# Designing a nanobody against an N-acetyltransferase

The target is an N-acetyltransferase from Actinomycetota.

Target sequence: MDVDVTHRPDRSRFEAEVDGQLAYLDYRRAGDTVVMPHTVVPSEIEGRGVAGELTRTAVAWARDHSLEIDAQCSYVRGWLAEHPDA

Starting nanobody, numbered sequentially rather than by an antibody scheme: QVQLVESGGGLVQPGGSLRLSCAASGSFSHIFLMGWYRQAPGEQRESVASMEDDGTADYADSVKGRFTISRDNAKNTVALQMNSLKPEDTAVYYCHAIVRGKDYDTAYWGQGTQVTVSS

Structure prediction before any mutation:
């Protein structure tokens, strides 16, 4: 099942709702850098690939906007290491 | 797995006070954030107050100066002192915790406690 990710710039985060449960990846902008400090997944929907889809979408968005990513979240840091061409 | 157990809700008159309490139990490495959300009938659940493990607190504008969040990291408890209560504070209050994971953080919710402010 594909996870639908919604960008909420008004909340400075990417969101995914699965089975009524809300997961998110937050960020903040500092000039030409976007800091991604947290990825949060409700326990009820762990193991569904939600964190990966949030990260993929957020990274693509940052690249499209020529932003440098400061991956303070360890999940995002690990994801970038596994996807060096992203 | 983490369980959050709330207490302290009830019925109170306008201008009154209540203290909500929540304890986390179970198997976890580190609770980064503990806090409170509320949801009134027909409304979305909204953040009320939260506190990070370093003591940094954040409050919704509607409760600043009236509510005080406190946290005991050794006991993994969080409390919300609610003073000068108003009818618009009527809601189900949910304890919320974010636990540090190896890869990502995991959010947990309590079952909720009713707070009713009415004459």
């Amino acid at each position: 099942m594909d996870v639908d990710v919604t960008h909420r710039p008004d909340r400075s985060r990417f969101e995914a709702e699965v089975d009524g449960q809300l997961a998110y990846l937050d960020y903040r902008r500092a000039g030409d850098t976007v800091v991604m400090p947290h990825t949060v997944v409700p326990s009820e929907i762990e193991g569904r690939g939600v964190a990966g889809e949030l990260t993929r979408t957020a990274v693509a968005w940052a690249r499209d906007h020529s932003l440098e990513i400061d991956a303070q979240c360890s999940y995002v840091r690990g994801w970038l290491a596994e996807h060096p061409d992203a | 797995q983490v369980q959050l157990v709330e207490s302290g809700g009830g019925l109170v008159q306008p201008g009154g006070s209540l203290r909500l309490s929540c304890a986390a139990s179970g198997s976890f490495s580190h609770i980064f954030l503990m806090g409170w959300y509320r949801q009134a009938p027909g409304e979305q659940r909204e953040s009320v107050a939260s506190m990070e493990d370093d003591g940094t607190a954040d409050y919704a504008d509607s409760v600043k100066g009236r509510f005080t969040i406190s946290r005991d990291n050794a006991k993994n408890t969080v409390a919300l002192q609610m003073n000068s209560l108003k009818p618009e504070d009527t809601a189900v209050y949910y304890c919320h915790a974010i636990v540090r994971g190896k890869d990502y953080d995991t959010a947990y919710w309590g079952q909720g406690t009713q707070v009713t402010v009415s004459s």

All structures and binding outcomes described here are computed predictions, not measurements.

## CDR1 and the target's H38

What does the replacement F32W do in the nanobody's CDR1?

Prediction: The candidate ranks higher than the starting design and becomes the parent, the design on which further replacements are made. Both phenylalanine and tryptophan rest against H38, on a strand of the target. The partner is unchanged, so the gain may come from the broader indole ring covering the histidine more fully.

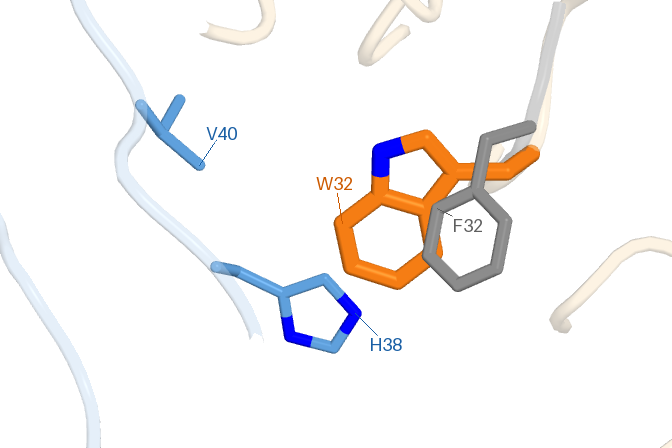
F32W beside target H38 and V40, with the old side chain in gray, the new one in orange and target residues in blue. Only one of the repeated predictions is pictured each time, with dashes for its possible hydrogen bonds; the discussion ignores those that don't recur across predictions.

## CDR3 along the target's strand and loop

How does T106E, in CDR3, affect the design?

Prediction: The effect is strongly negative, and the parent is kept. The nanobody's T106 lies against target loop residues S43 and E46 and forms a hydrogen bond with E46. With glutamate, the complex cannot be modelled reliably. The longer side chain may fit poorly here, and its negative charge could also repel the target's E46.

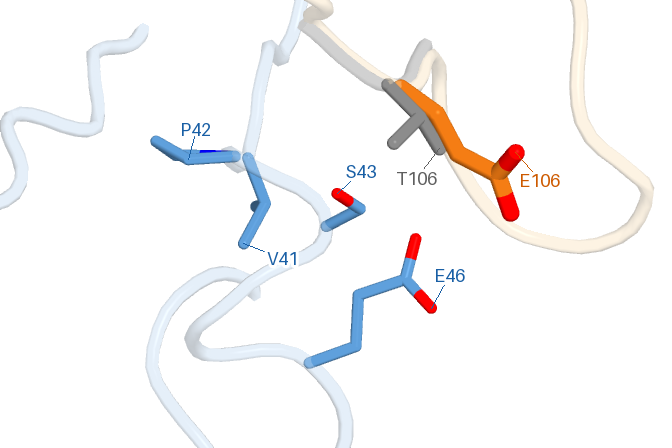
T106E with target V41, P42, S43 and E46.

What happens with D105Y, one position earlier in CDR3?

Prediction: This replacement is predicted to improve binding greatly, and the candidate becomes the parent. The nanobody's D105 holds target T39 and V41 through backbone-to-backbone hydrogen bonds, as neighbouring strands do in a sheet. Tyrosine keeps that pairing and also lays its side chain against target H38 and V40. An aromatic ring probably suits this histidine and valine surface better than a short, charged group.

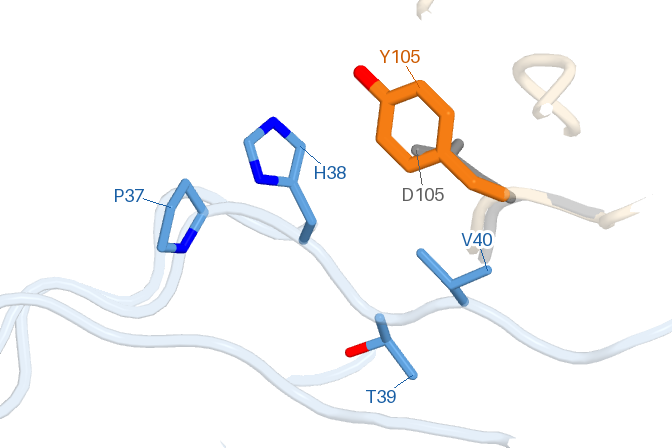
D105Y with target P37, H38, T39 and V40.

How does the CDR3 combination T106R + A107I + Y108R fare?

Prediction: It ranks far lower and is set aside. In the parent, T106 meets target S43 and E46, the backbone of A107 bonds to the backbone of target V41 and S43, and Y108 leans on target S43. The candidate has no dependable modelled position on the target. Extra bulk may disturb this closely fitted stretch, but no individual replacement can be blamed from this result.

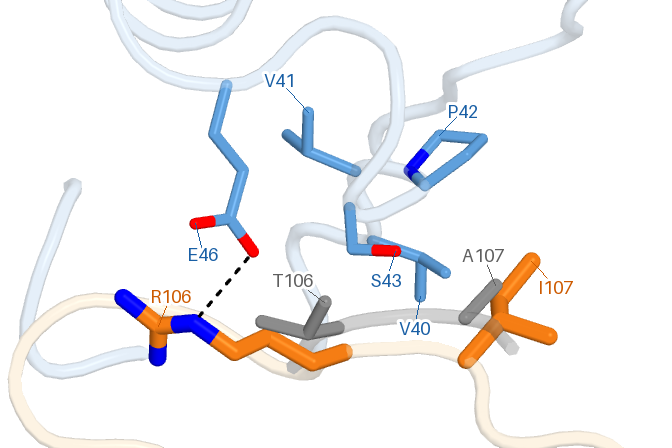
T106R + A107I near target V40, V41, P42, S43 and E46.

What is the effect of K102F + Y105S + Y108V, also in CDR3?

Prediction: The combination is predicted to impair binding severely, so the parent stays. The parent's K102 makes a backbone hydrogen bond to target S74, Y105 covers target H38 and V40, and Y108 touches target S43. No trustworthy arrangement emerges for the candidate. Removing the tyrosine rings is a plausible cause, although their effects cannot be separated from that of K102F.

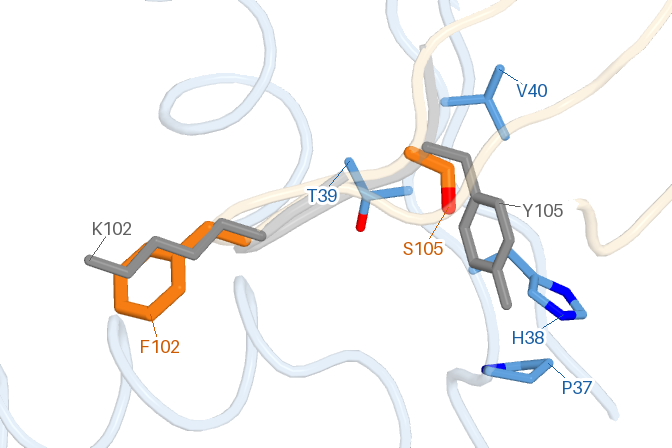
K102F + Y105S, with target P37, H38, T39 and V40 drawn.

## CDR3 at the target's helix and strand

Does D103M, in CDR3, change the ranking?

Prediction: The ranking is essentially unchanged, and the parent keeps D103. This aspartate makes a backbone hydrogen bond to S74 in a target helix, pairs its backbone with that of target Y75, and rests against Y75. Methionine loses the S74 bond but retains the Y75 contacts. Neither that bond nor the negative charge appears essential.

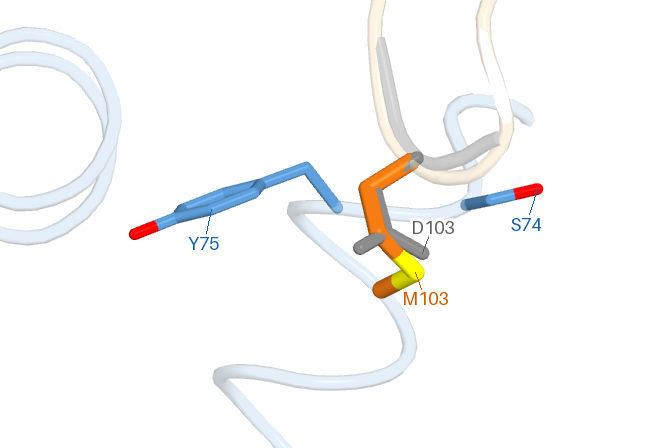
D103M beside target S74 and Y75.

What follows from A107T, further along CDR3?

Prediction: The candidate ranks far below the parent and is dropped. The nanobody's A107 pairs its backbone with target V41 and S43, whereas threonine loses that pairing and only grazes target V40, V41 and P42.

The disturbance spreads: nanobody D103 no longer rests against target Y75, T106 no longer lies against target E46, and Y108 leaves target S43. A new hydrogen bond from nanobody W32 to target H38 does not compensate. A branched side chain may be too large where the backbones come so close.

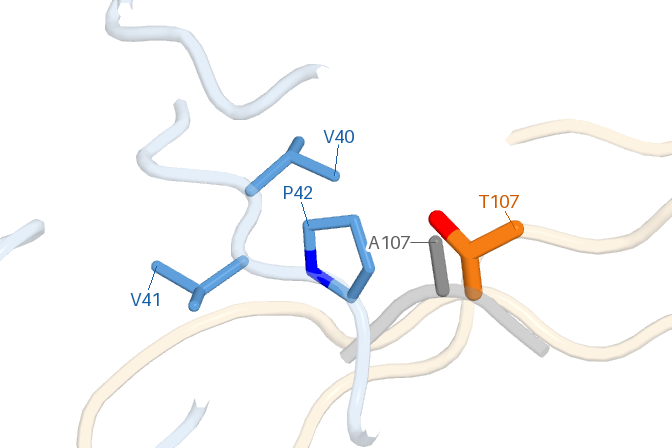
A107T with target V40, V41 and P42.

And A107Y, at the same position?

Prediction: The effect is again strongly negative, and alanine stays. In place of the parent's backbone pairing with target V41 and S43, the prediction offers no reliable complex. This fits the idea that there is little room here, since tyrosine is much larger than threonine.

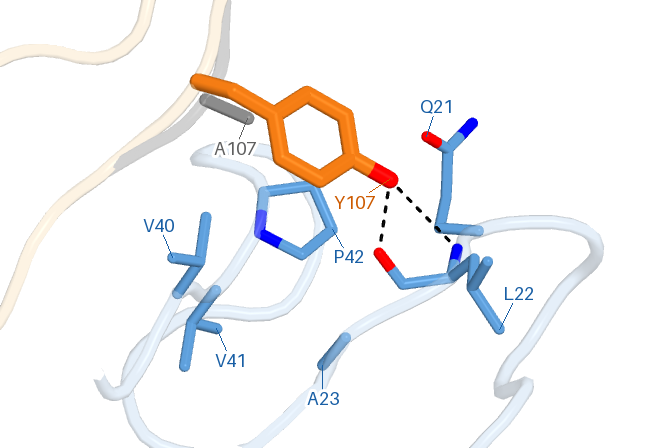
A107Y with target Q21, L22, A23, V40, V41 and P42.

How does the design respond to T106Y?

Prediction: Binding is predicted to be greatly impaired, and the replacement is not kept. The parent's threonine nestles against target S43 and E46, but the tyrosine version cannot be placed on the target with confidence. Tyrosine still offers a hydroxyl, though much farther from the backbone. Taken with T106E, this suggests that the site needs a compact side chain.

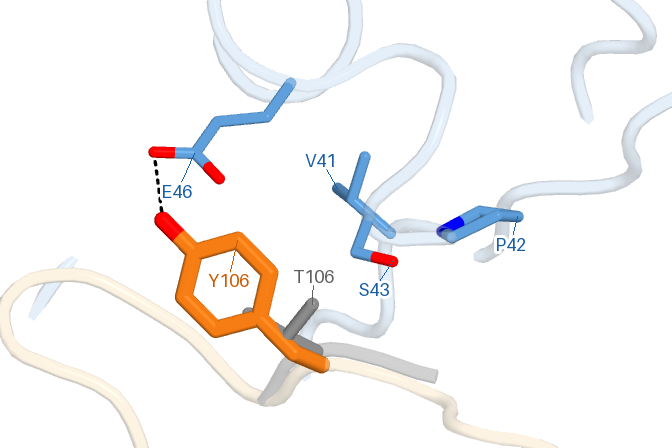
T106Y near target V41, P42, S43 and E46.

What does D103S do?

Prediction: The effect is neutral, so the parent remains. Serine reproduces the aspartate's backbone hydrogen bonds with target S74 and Y75 and still touches Y75. With methionine also tolerated, position 103 seems to work mainly through its backbone, which these different side chains leave available.

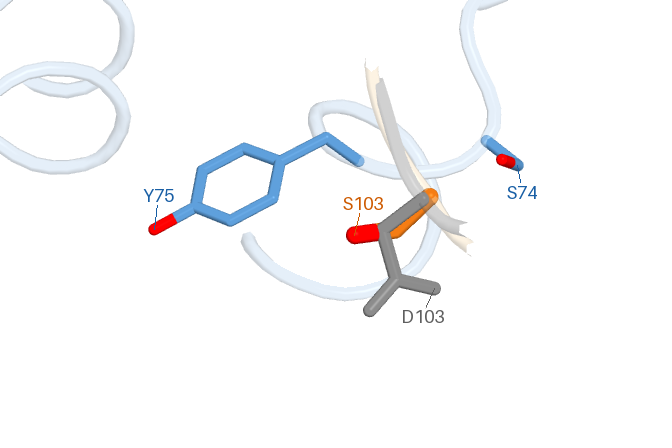
D103S next to target S74 and Y75.

## CDR3 at the target's loop, with changes around CDR1

How does Y108I, at the end of CDR3, compare with the parent?

Prediction: It ranks much lower and is discarded. The nanobody's Y108 lies against target S43, and with isoleucine the modelled complex becomes too uncertain to read. That modest contact does not explain so large a loss. The tyrosine may also support the shape of CDR3 in a way that a branched aliphatic side chain cannot.

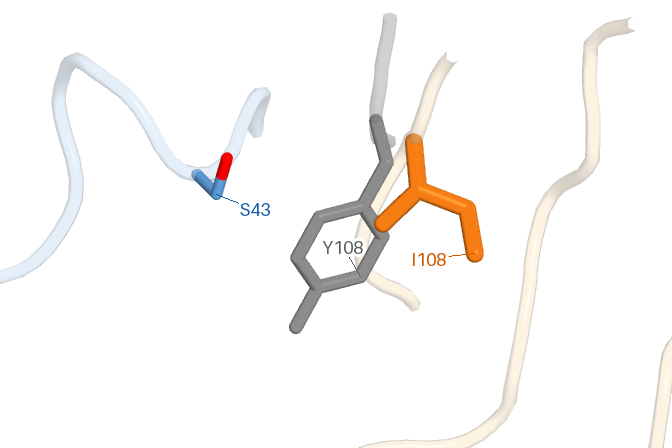
Y108I beside target S43.

What comes of L33I + D103E + T106I, spanning CDR1 and CDR3?

Prediction: The effect is strongly positive, and this candidate becomes the parent, carrying all three replacements forward. Nanobody position 33 has no persistent contact with the target as either leucine or isoleucine. E103 keeps the aspartate's contacts with target S74 and Y75. I106 still lies against target S43 and E46, but gives up threonine's hydrogen bond to E46.

Isoleucine branches next to the backbone, as threonine does, so it may preserve the local shape while adding nonpolar surface. I33 could act indirectly on CDR1. The contacts do not account for the size of the gain, and the credit cannot be assigned to one replacement.

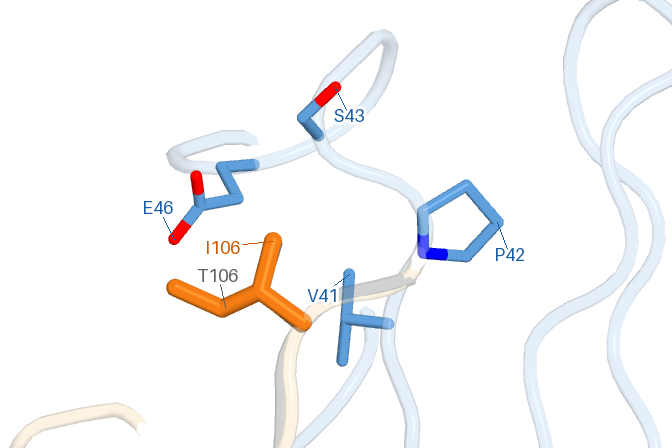
T106I with target V41, P42, S43 and E46.

Where does W32F + K102R + Y105R rank?

Prediction: It ranks lower, and the parent is retained. The parent's W32 rests on target H38, while F32 makes no lasting target contact in this candidate. Lysine and arginine at nanobody position 102 both only brush target S74. R105 keeps the backbone pairing with target T39 and V41, still covers H38 and V40, and adds a hydrogen bond to H38.

Elsewhere, the parent's hydrogen bond from framework residue W109 to target Q21 disappears. The decline agrees with the earlier preference for tryptophan at 32, but any of the replacements could contribute.

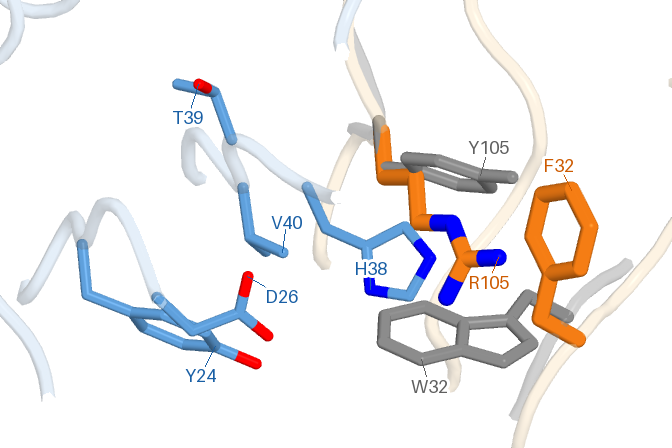
W32F + Y105R with target Y24, D26, H38, T39 and V40.

## The central stretch of CDR3

What is the result of A107V?

Prediction: Valine is predicted to impair binding sharply, and A107 stays. Here the backbone pairing with target V41 and S43 survives, and valine adds a contact with target P42, but nanobody W109 loses its hydrogen bond to target Q21. As with threonine and tyrosine, extra bulk is the likely problem, perhaps shifting the neighbouring chain. An added contact need not mean a better fit.

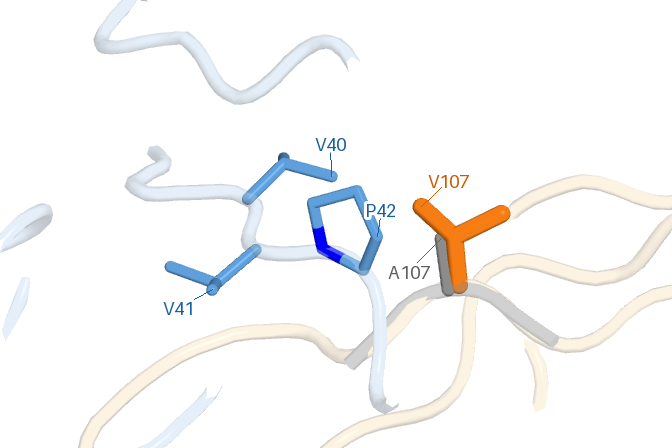
A107V with target V40, V41 and P42.

How does Y104M affect the ranking?

Prediction: The candidate is about level with the parent, which keeps Y104. This tyrosine sits among target T39, V41, E46, A51 and Y75 and forms a hydrogen bond with E46. Methionine loses its hold on E46 but reaches the other residues. Filling this largely nonpolar site seems to matter more than supplying a ring or a hydroxyl.

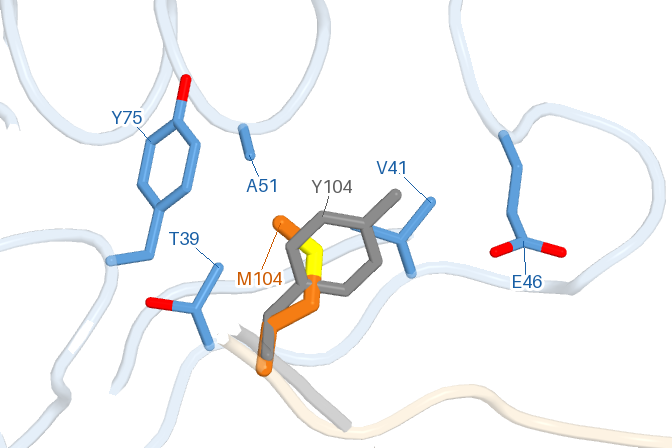
Y104M among target T39, V41, E46, A51 and Y75.

What happens when E103D restores the starting residue?

Prediction: There is no appreciable change, and the parent keeps E103. Either acid makes the backbone hydrogen bonds with target S74 and Y75 and rests against Y75. This isolates one part of L33I + D103E + T106I, and suggests that its gain comes from L33I, T106I or both.

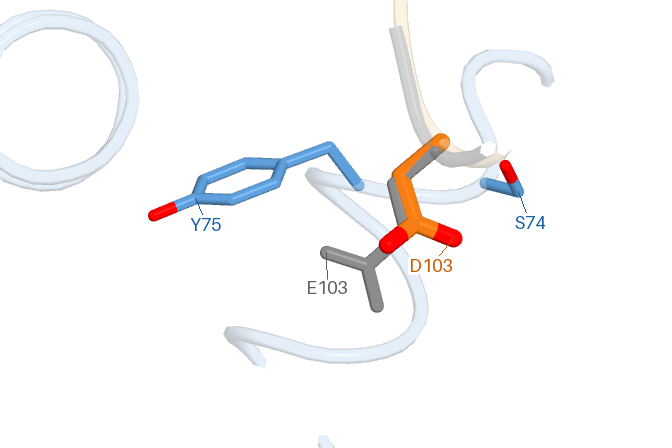
E103D beside target S74 and Y75.

What does Y105T do to the design?

Prediction: The effect is strongly negative, and tyrosine is retained. The parent's Y105 covers target H38 and V40 while its backbone pairs with target T39 and V41. The threonine version yields no credible complex. Its short side chain probably cannot cover the same surface, although that is only a partial explanation, since earlier designs with a short aspartate here do form a modelled complex.

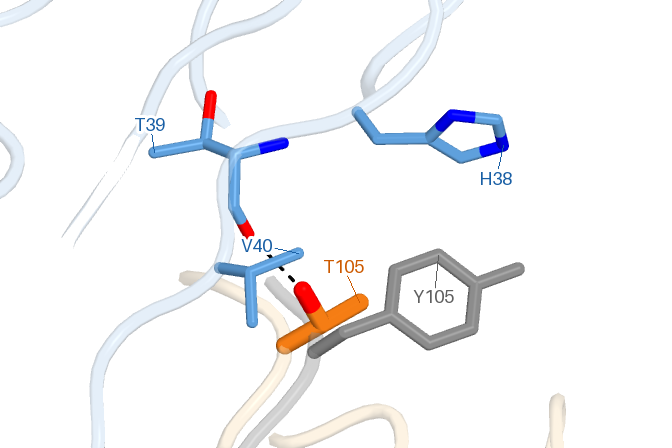
Y105T with target H38, T39 and V40.

## The whole complex

The best design carries F32W + L33I + D103E + D105Y + T106I. It ranks far higher than the starting nanobody, and its interface is predicted with confidence.

Its sequence is: QVQLVESGGGLVQPGGSLRLSCAASGSFSHIWIMGWYRQAPGEQRESVASMEDDGTADYADSVKGRFTISRDNAKNTVALQMNSLKPEDTAVYYCHAIVRGKEYYIAYWGQGTQVTVSS

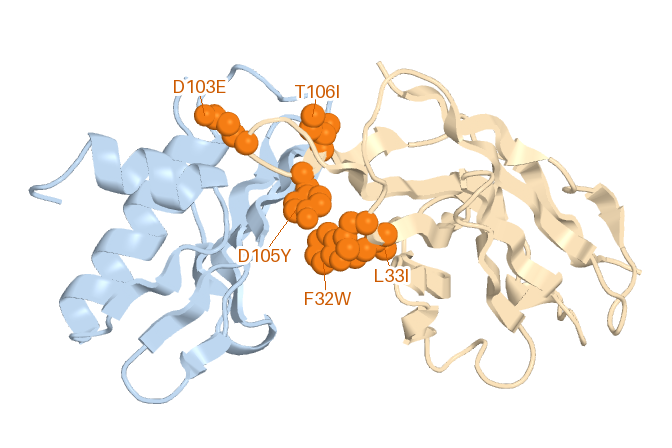
The final complex, with the target in pale blue, the nanobody in pale orange and the side chains that differ from the start as orange spheres.

## What the target wants from a binder

The predictions favor a CDR3 that runs alongside the target's strand and loop from T39 to S43, pairing backbones through nanobody positions 105 and 107. At 105 they favor tyrosine, which covers target H38 and V40. Nanobody W32 adds a large ring against H38, while I98 touches target V40 and W109 bonds to target Q21.

Nanobody position 104 accepts tyrosine or methionine in the site lined by target T39, V41, A51 and Y75. Position 103 holds target S74 and Y75 mostly through its backbone and tolerates varied side chains. Position 106 suits a compact, branched residue against target S43 and E46, with isoleucine appearing alongside I33 in the best design.

The predictions favor keeping alanine at 107 and tyrosine at 108. They argue against larger residues at 107, glutamate or tyrosine at 106, threonine at 105 and isoleucine at 108.